# Side-chain swaps in a nanobody against a DUF739 family protein

The target was a DUF739 family protein from Peptoniphilaceae: MEVSYNKLKGLMAEKGFTIRSLSKNTGIPVSTLSNKLNGLTEFKTSEILKISYILGISDVTEYFFTVKVRDIERIAK

The starting nanobody, numbered sequentially along its chain, was: EVQLVESGGGLVQPGGSLRLSCAASGFTISDAAVAWYRQAPGKGRELVAGIMSGGPPLYADSVKGRFTISRDNAKNTLYLQMNSLRPEDTAVYYCAAEELDGDDDDDEIHWGQGTLVTVSS

Predicted complex (target, then binder):
Amino acid sequence: MEVSYNKLKGLMAEKGFTIRSLSKNTGIPVSTLSNKLNGLTEFKTSEILKISYILGISDVTEYFFTVKVRDIERIAK
Amino acid sequence: EVQLVESGGGLVQPGGSLRLSCAASGFTISDAAVAWYRQAPGKGRELVAGIMSGGPPLYADSVKGRFTISRDNAKNTLYLQMNSLRPEDTAVYYCAAEELDGDDDDDEIHWGQGTLVTVSS
């Protein structure tokens, strides 16, 4: 299983952030954010902290270090 | 030359405590993003705790309330106080640093050698 950023992308959408607007608010270049959100390179400590401050993340593991588990999100019924 | 030297690891029983130290040279830790990472056998490296100027420390949810990251700027040293240790905390713990002086494109994470923490009865 690979590291999934789907929860991070979902939080961005919930809070009204695009890659461009997150880049503007964190100072992280758009290309850097895009590459890392697509799993091409790992997030650095400074990037994790900056993104977490902007998005109000308190559990960095959930958003940056979690492998996707397929069936947990289907509990709605 | 940037160097990070970890110490304080060892064997401890569940419920015990350890304090890890990371002595830094070649840069000022208050000017850096600094963190503790850990890597358990057969797993990827994960952030345990991180801190930089301008914001509060952040923790992995699994260690909140049990671990505390701190800095002693006079000694240029990063600490991790680990309380209420559990077997799942067993890992090699690494100190990591990134200087924040505006070199974002080429920022390289500097790593220590790692210090083993084993939590076992």
């Amino acid at each position: 299983m690979e590291v999934s950023y789907n929860k991070l992308k979902g939080l961005m959408a919930e809070k009204g952030f695009t890659i461009r607007s997150l880049s503007k608010n964190t100072g992280i270049p758009v290309s850097t954010l895009s590459n890392k959100l697509n799993g091409l390179t790992e997030f650095k400590t400074s990037e994790i902290l900056k993104i977490s401050y902007i998005l109000g993340i308190s559990d960095v593991t959930e958003y940056f270090f979690t492998v996707k588990v397929r069936d947990i999100e289907r509990i709605a019924k | 030359e940037v160097q990070l030297v970890e110490s304080g690891g060892g064997l401890v029983q569940p419920g015990g405590s350890l304090r890890l130290s990371c002595a830094a040279s070649g840069f000022t830790i208050s000017d850096a993003a600094v963190a503790w990472y850990r890597q358990a056998p057969g797993k990827g490296r994960e952030l345990v705790a991180g801190i930089m100027s301008g914001g509060p420390p952040l923790y992995a949810d699994s260690v909140k309330g049990r671990f505390t990251i701190s800095r002693d700027n006079a000694k240029n040293t990063l600490y991790l106080q680990m309380n209420s240790l559990r077997p799942e905390d067993t890992a090699v713990y690494y100190c990591a640093a990134e200087e924040l002086d505006g070199d974002d494109d080429d920022d390289e994470i500097h790593w220590g050698q790692g210090t083993l923490v084993t939590v076992s009865s």

All structures and outcomes here were predicted computationally, and none has been tested by experiment.

## Glu98Val

Replacing Glu98 in the binder's CDR3 with valine gave a predicted loss. The glutamate had rested against target Lys44 and Thr45, hydrogen bonding to the backbone of Thr45 and Ser46 and to the Ser46 hydroxyl. A valine side chain can make none of those bonds, which probably explains why the mutant could not be placed reliably on the target. The starting design remained the baseline.

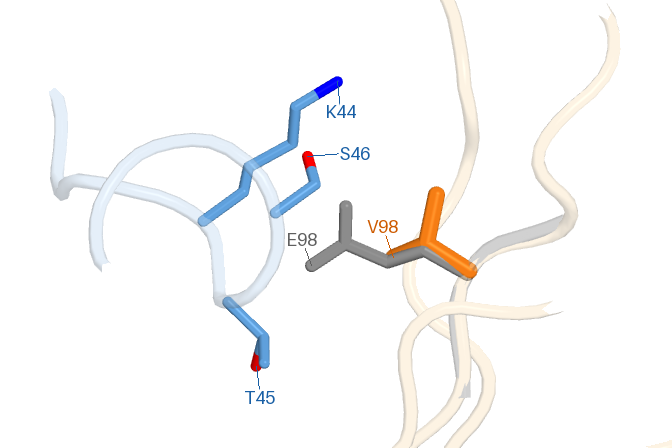
Glu98Val laid onto the earlier pose, with the old side chain gray, the new one orange, and target Lys44, Thr45 and Ser46 blue. Throughout, dashed lines are the polar contacts of just the one model drawn; the text goes by what most predictions agree on, which may be fewer bonds.

## Gly55Leu

Leucine in place of CDR2 Gly55 brought a predicted gain and became part of the baseline. Glycine had only grazed target Tyr53, whereas leucine lay against Leu49, Lys50 and Tyr53, plausibly covering nonpolar surface on that helix. Elsewhere, binder Glu98 gained a salt bridge to target Lys44, and binder Lys64 lost its bond to the hydroxyl of target Ser58.

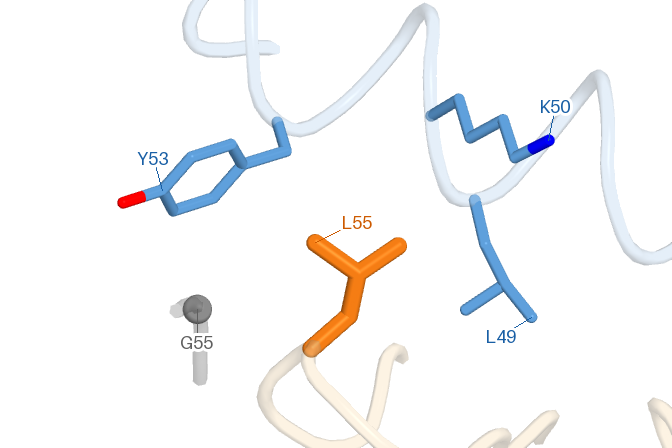
Gly55Leu with target Leu49, Lys50 and Tyr53.

## Asp107Asn

The CDR3 swap Asp107Asn left the prediction essentially unchanged and was not kept. A glancing contact with target Lys44 became a backbone hydrogen bond, but binder Glu98 lost its salt bridge to the same lysine. The two effects may have cancelled.

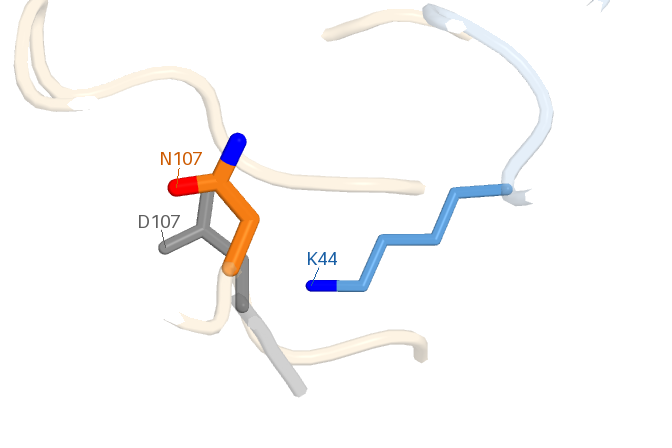
Asp107Asn beside target Lys44.

## Asp106Trp

Next door, Asp106Trp was predicted to be neutral, so the baseline stood. The aspartate had formed a salt bridge with target Lys36 while sitting near the like charge of Glu47, and tryptophan merely brushed target Lys44. Removing an attraction and a repulsion together may have left the balance intact.

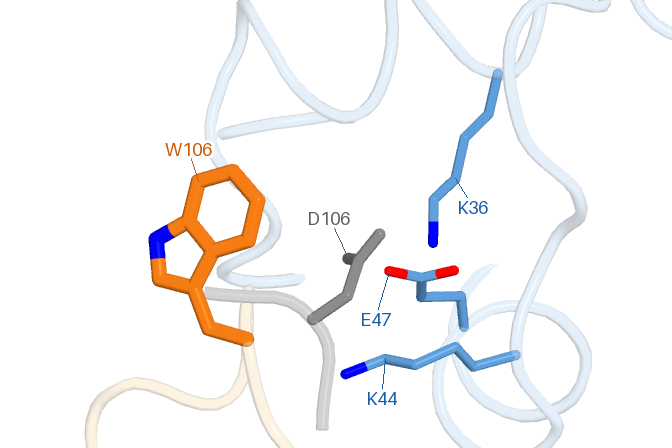
Asp106Trp with target Lys36, Lys44 and Glu47.

## Val34Ala

Trimming CDR1 Val34 to alanine made no appreciable predicted difference, and valine stayed. Both residues hardly reached target Thr45. The salt bridge from binder Glu98 to target Lys44 disappeared without evident cost.

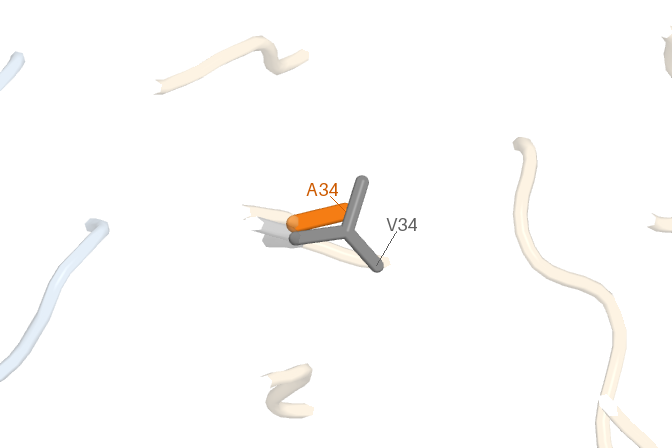
Val34Ala, with no target residue close enough to draw.

## Ile109Glu

A predicted gain followed the CDR3 swap Ile109Glu, which was carried forward. Glutamate kept isoleucine's packing against target Lys44 and added hydrogen bonds to the backbone and side chain of Thr45. Target Thr45 lies at the start of a helix, where free backbone NH groups typically welcome a carboxylate, a likely reason for the gain.

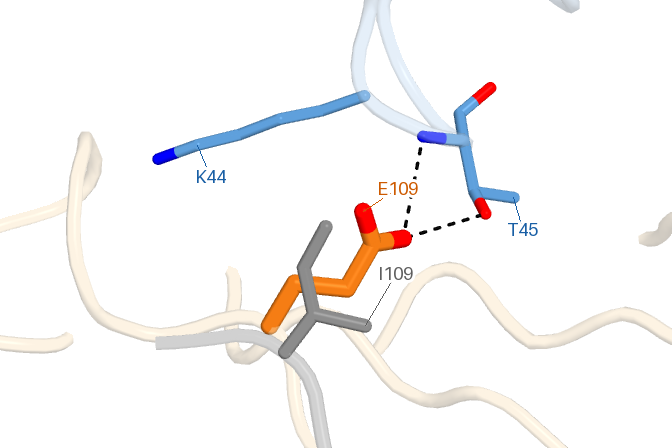
Ile109Glu with target Lys44 and Thr45.

## Gly50Asp, Pro56Leu, Tyr59Leu and Glu98Ser

Combining Gly50Asp, Pro56Leu and Tyr59Leu in CDR2 with Glu98Ser caused a large predicted loss, and the mutant was dropped. In the baseline, binder Gly50 had skimmed target Leu49, Tyr59 had skimmed target Ser58 and Val60, and Pro56 had leaned on target Tyr53. Binder Glu98 had hydrogen bonded to target Ser46. As with Glu98Val, no dependable binding arrangement emerged, which casts suspicion on the missing glutamate, although any of the swaps could have contributed.

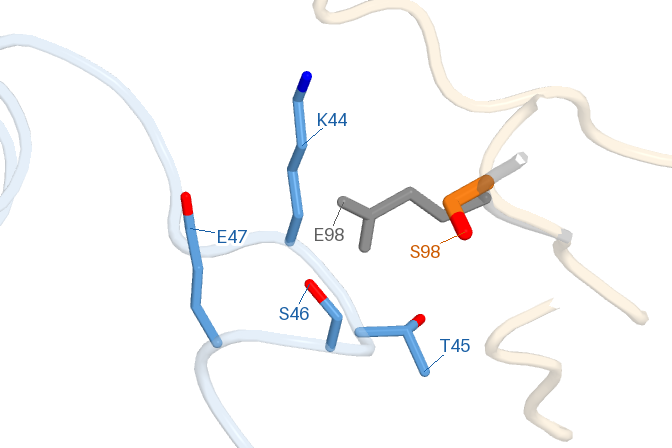
Glu98Ser laid onto the earlier pose, with target Lys44, Thr45, Ser46 and Glu47.

## Asp107Asn again

Retried with Glu109 in place, Asp107Asn again produced no real predicted change and was set aside. The aspartate had no lasting target contact here, and asparagine made a backbone hydrogen bond to target Lys44. Binder Asp104 also gained a salt bridge to target Lys50. The contacts do not explain why these additions brought no benefit.

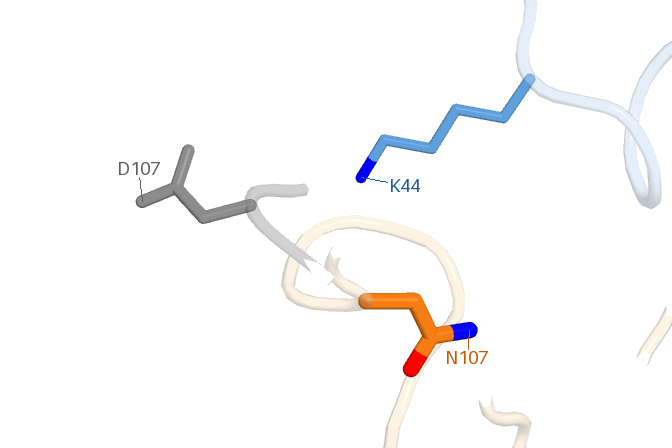
Asp107Asn near target Lys44, with the old binder laid onto the new pose.

## Asp31Ser, Val34Met, Asp101Thr and Asp105Glu

The mutant carrying Asp31Ser and Val34Met in CDR1 and Asp101Thr and Asp105Glu in CDR3 was predicted to be level with the baseline and was not adopted. Binder positions 31 and 101 had no consistent partner before or after, and position 34 still only grazed target Thr45. Glu105 lacked the backbone hydrogen bond that Asp105 had made to target Lys44, suggesting that this bond was dispensable.

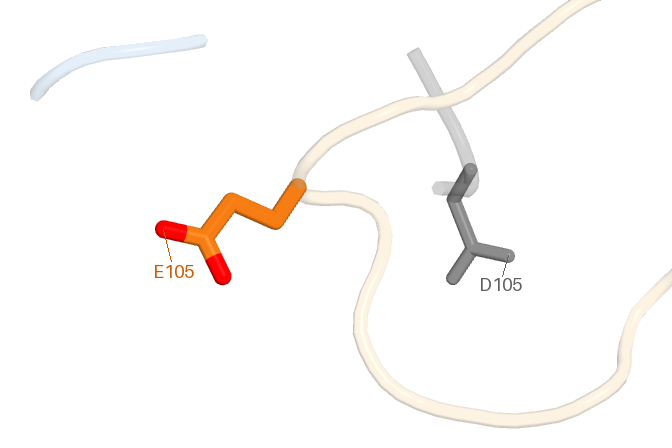
Asp105Glu, with the old binder laid onto the new pose and no target residue near enough to draw.

## Leu58Phe, Asp105Glu, Asp106Glu and Glu109His

Together, Leu58Phe, Asp105Glu, Asp106Glu and Glu109His produced a predicted loss and were discarded. In CDR2, Phe58 covered target Leu49, Ser52 and Val60, as leucine had. Binder position 105 lost its backbone bond to target Lys44, and position 106 its faint contact there. Binder His109 lay against target Lys44 and Thr45 and bonded to the Thr45 hydroxyl, but no longer to its backbone. Binder Lys64 also released the backbone of target Ser58. The lost bonds may account for the result, but no single swap can be blamed.

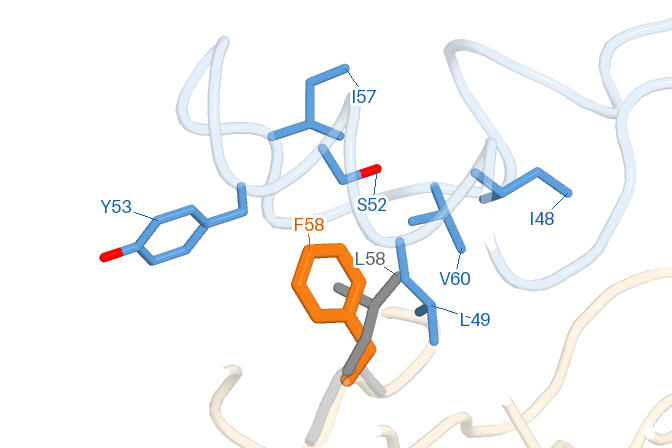
Leu58Phe with target Ile48, Leu49, Ser52, Tyr53, Ile57 and Val60.

## Val34Met

On its own, Val34Met gave neither a predicted gain nor a loss and was not retained. Methionine, like valine and alanine, stayed at the fringe of target Thr45, so side-chain size seemed to matter little over this range.

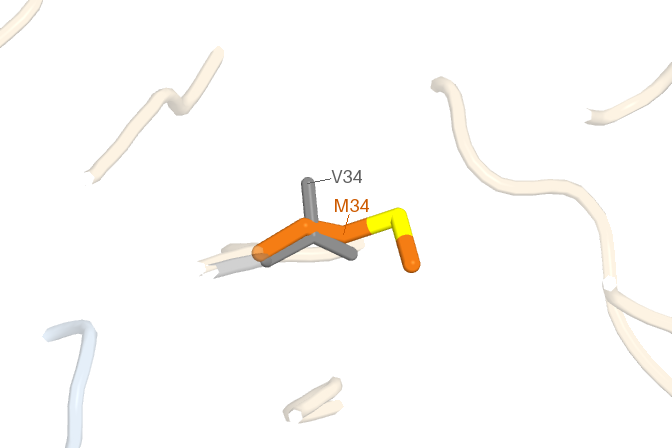
Val34Met, with no target residue within drawing distance.

## Met52Leu

The CDR2 swap Met52Leu led to a predicted loss, so methionine stayed. Leucine still met target Leu49 and Lys50 but no longer packed against Ser46. Binder Leu55 lost its packing with target Leu49 and Lys50, as did binder Ala33 with target Thr45. New contacts from binder Asp107 to target Lys44 and binder Glu109 to target Thr45 did not compensate. The longer, unbranched methionine probably fitted better between the helix and its own neighbours.

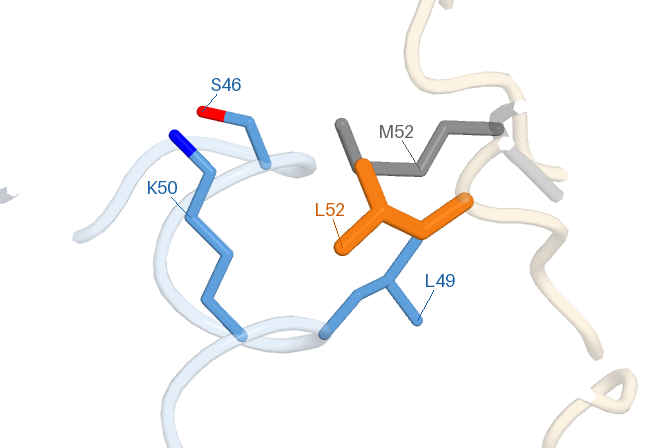
Met52Leu with target Ser46, Leu49 and Lys50.

## Asp31Thr, Val34Met, Asp104Tyr and Asp107Asn

Asp31Thr, Val34Met, Asp104Tyr and Asp107Asn jointly yielded a predicted gain, and all four entered the baseline. In CDR3, Asp104 had lacked a stable partner, but tyrosine settled against target Ile28, Pro29, Thr32 and Glu47 and hydrogen bonded to Glu47. Binder Asn107 made its backbone bond to target Lys44, and binder Asp105 gained a hydrogen bond to target Thr32.

Binder position 31 still made no steady contact, and position 34 remained marginal. Since Val34Met and Asp107Asn had each been neutral alone, the new tyrosine patch is the likeliest explanation, although that swap was never tested by itself.

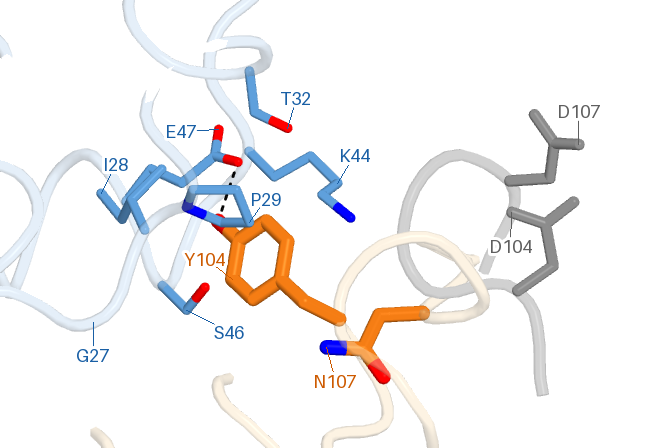
Asp104Tyr and Asp107Asn among target Gly27, Ile28, Pro29, Thr32, Lys44, Ser46 and Glu47, with the old binder laid onto the new pose.

## Ala33Thr, Pro56Met, Tyr104Phe and Glu109Trp

With Ala33Thr, Pro56Met, Tyr104Phe and Glu109Trp, the predicted loss was large, and the baseline held. In CDR1, Thr33 kept alanine's contacts with target Thr45 and Ser46, while in CDR2 Met56 lost proline's contact with target Tyr53. Binder Phe104, lacking a hydroxyl, gave up target Glu47 and Ile28, lying against Pro29, Thr32 and Lys44 with backbone bonds to Lys36 and Lys44. Binder Trp109 touched target Lys44 and Thr45 without glutamate's hydrogen bonds. Binder Leu47 and Leu55 also lost some packing against the helix, so the damage may have had several sources.

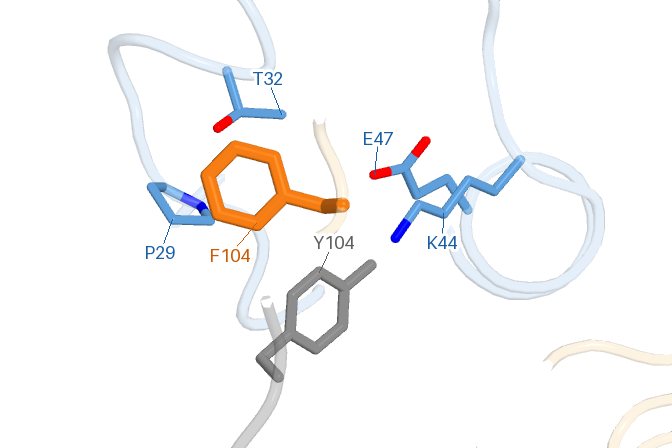
Tyr104Phe near target Pro29, Thr32, Lys44 and Glu47, with the old binder laid onto the new pose.

## Ala33Gly, Met34Phe, Leu55Tyr and Glu98Arg

The set Ala33Gly, Met34Phe, Leu55Tyr and Glu98Arg suffered a steep predicted loss and was rejected. Binder Gly33 surrendered the packing against target Thr45 and Ser46, Phe34 stayed peripheral, and Tyr55 kept only target Tyr53 of leucine's partners. Binder Arg98 still met target Lys44 and the Ser46 hydroxyl, and traded a salt bridge with Lys44 for one with Glu47. However, it lost the bonds to the target backbone, whose NH groups need an acceptor that arginine's side chain cannot supply. Both this and the thinner packing probably counted.

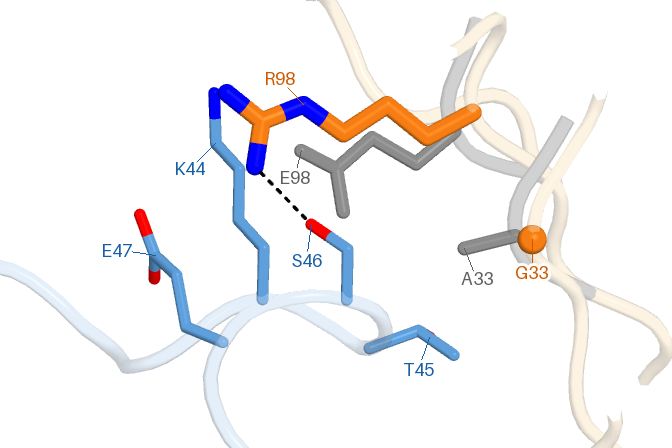
Glu98Arg and Ala33Gly with target Lys44, Thr45, Ser46 and Glu47.

## Ala96Trp

At the base of CDR3, Ala96Trp alone caused a large predicted loss, and alanine was retained. Tryptophan pressed against target Thr45, which alanine had scarcely reached, and binder Leu58 gained contact with target Ile48. But binder Ala33 lost its packing with target Thr45, framework Arg45 its salt bridge to target Glu42, and framework Glu46 its hydrogen bond to target Thr61. The bulky ring may have wedged the surfaces out of register.

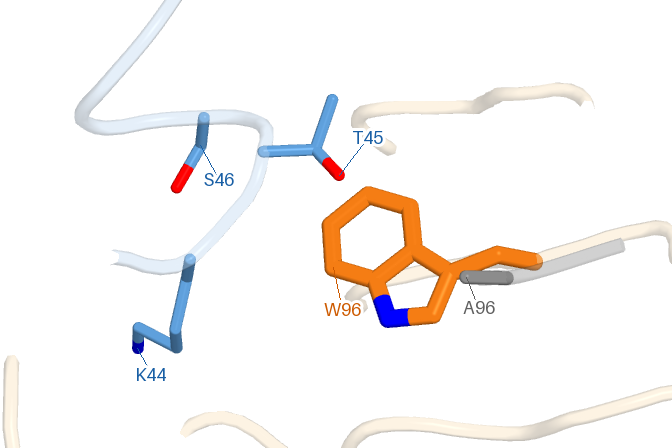
Ala96Trp with target Lys44, Thr45 and Ser46.

## Leu100Gln

Changing CDR3 Leu100 to glutamine left the prediction about where it was, and the swap was not taken forward. Leucine had brushed target Ser46, and glutamine brushed both Ser46 and Lys50. Binder Ala33 lost its packing with target Thr45, Glu98 its bond to that residue's backbone, and Asp105 its bond to target Thr32. Why this cost so little is unclear from the contacts.

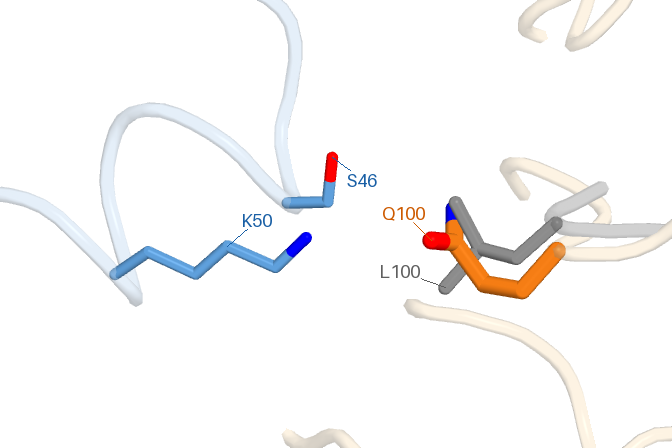
Leu100Gln with target Ser46 and Lys50.

## The resulting design

The best design carried Asp31Thr, Val34Met, Gly55Leu, Asp104Tyr, Asp107Asn and Ile109Glu. It showed a large predicted gain over the start, with an interface modelled at moderate confidence.

Its sequence was: EVQLVESGGGLVQPGGSLRLSCAASGFTISTAAMAWYRQAPGKGRELVAGIMSGLPPLYADSVKGRFTISRDNAKNTLYLQMNSLRPEDTAVYYCAAEELDGDYDDNEEHWGQGTLVTVSS

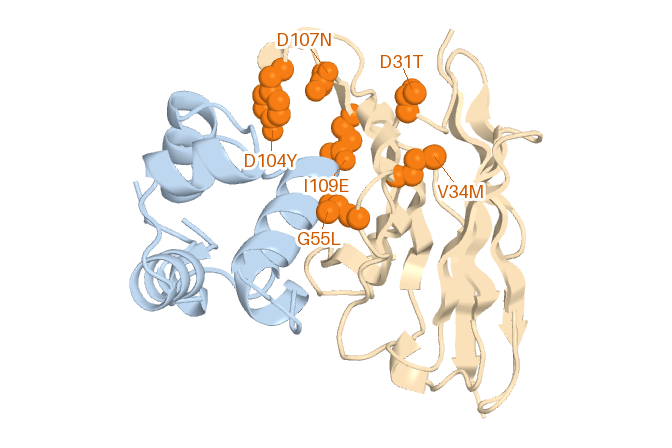
The whole final complex, with the target pale blue, the binder pale orange, and side chains that differ from the start as orange spheres.

## What this target wants from a binder

The predictions favored carboxylates at binder positions 98 and 109, lying against target Lys44 and accepting hydrogen bonds where the helix begins at Thr45 and Ser46. Every mutant that replaced either glutamate lost ground, though only Glu98Val did so as a single swap.

Along target Leu49, Lys50 and Tyr53, they favored a nonpolar CDR2 surface of Met52, Leu55, Pro56 and Leu58. Binder Tyr104 appeared to suit the patch around target Pro29 and Glu47, offering both a ring and a hydroxyl. Framework Tyr37, Arg45, Glu46, Leu47 and Lys64 also carried contacts but were never varied.

The predictions argued against great bulk at binder position 96, branched leucine at 52, and trading the glutamates' backbone bonds for other contacts. Single swaps at binder positions 34, 100, 106 and 107 changed little, even when they added a hydrogen bond.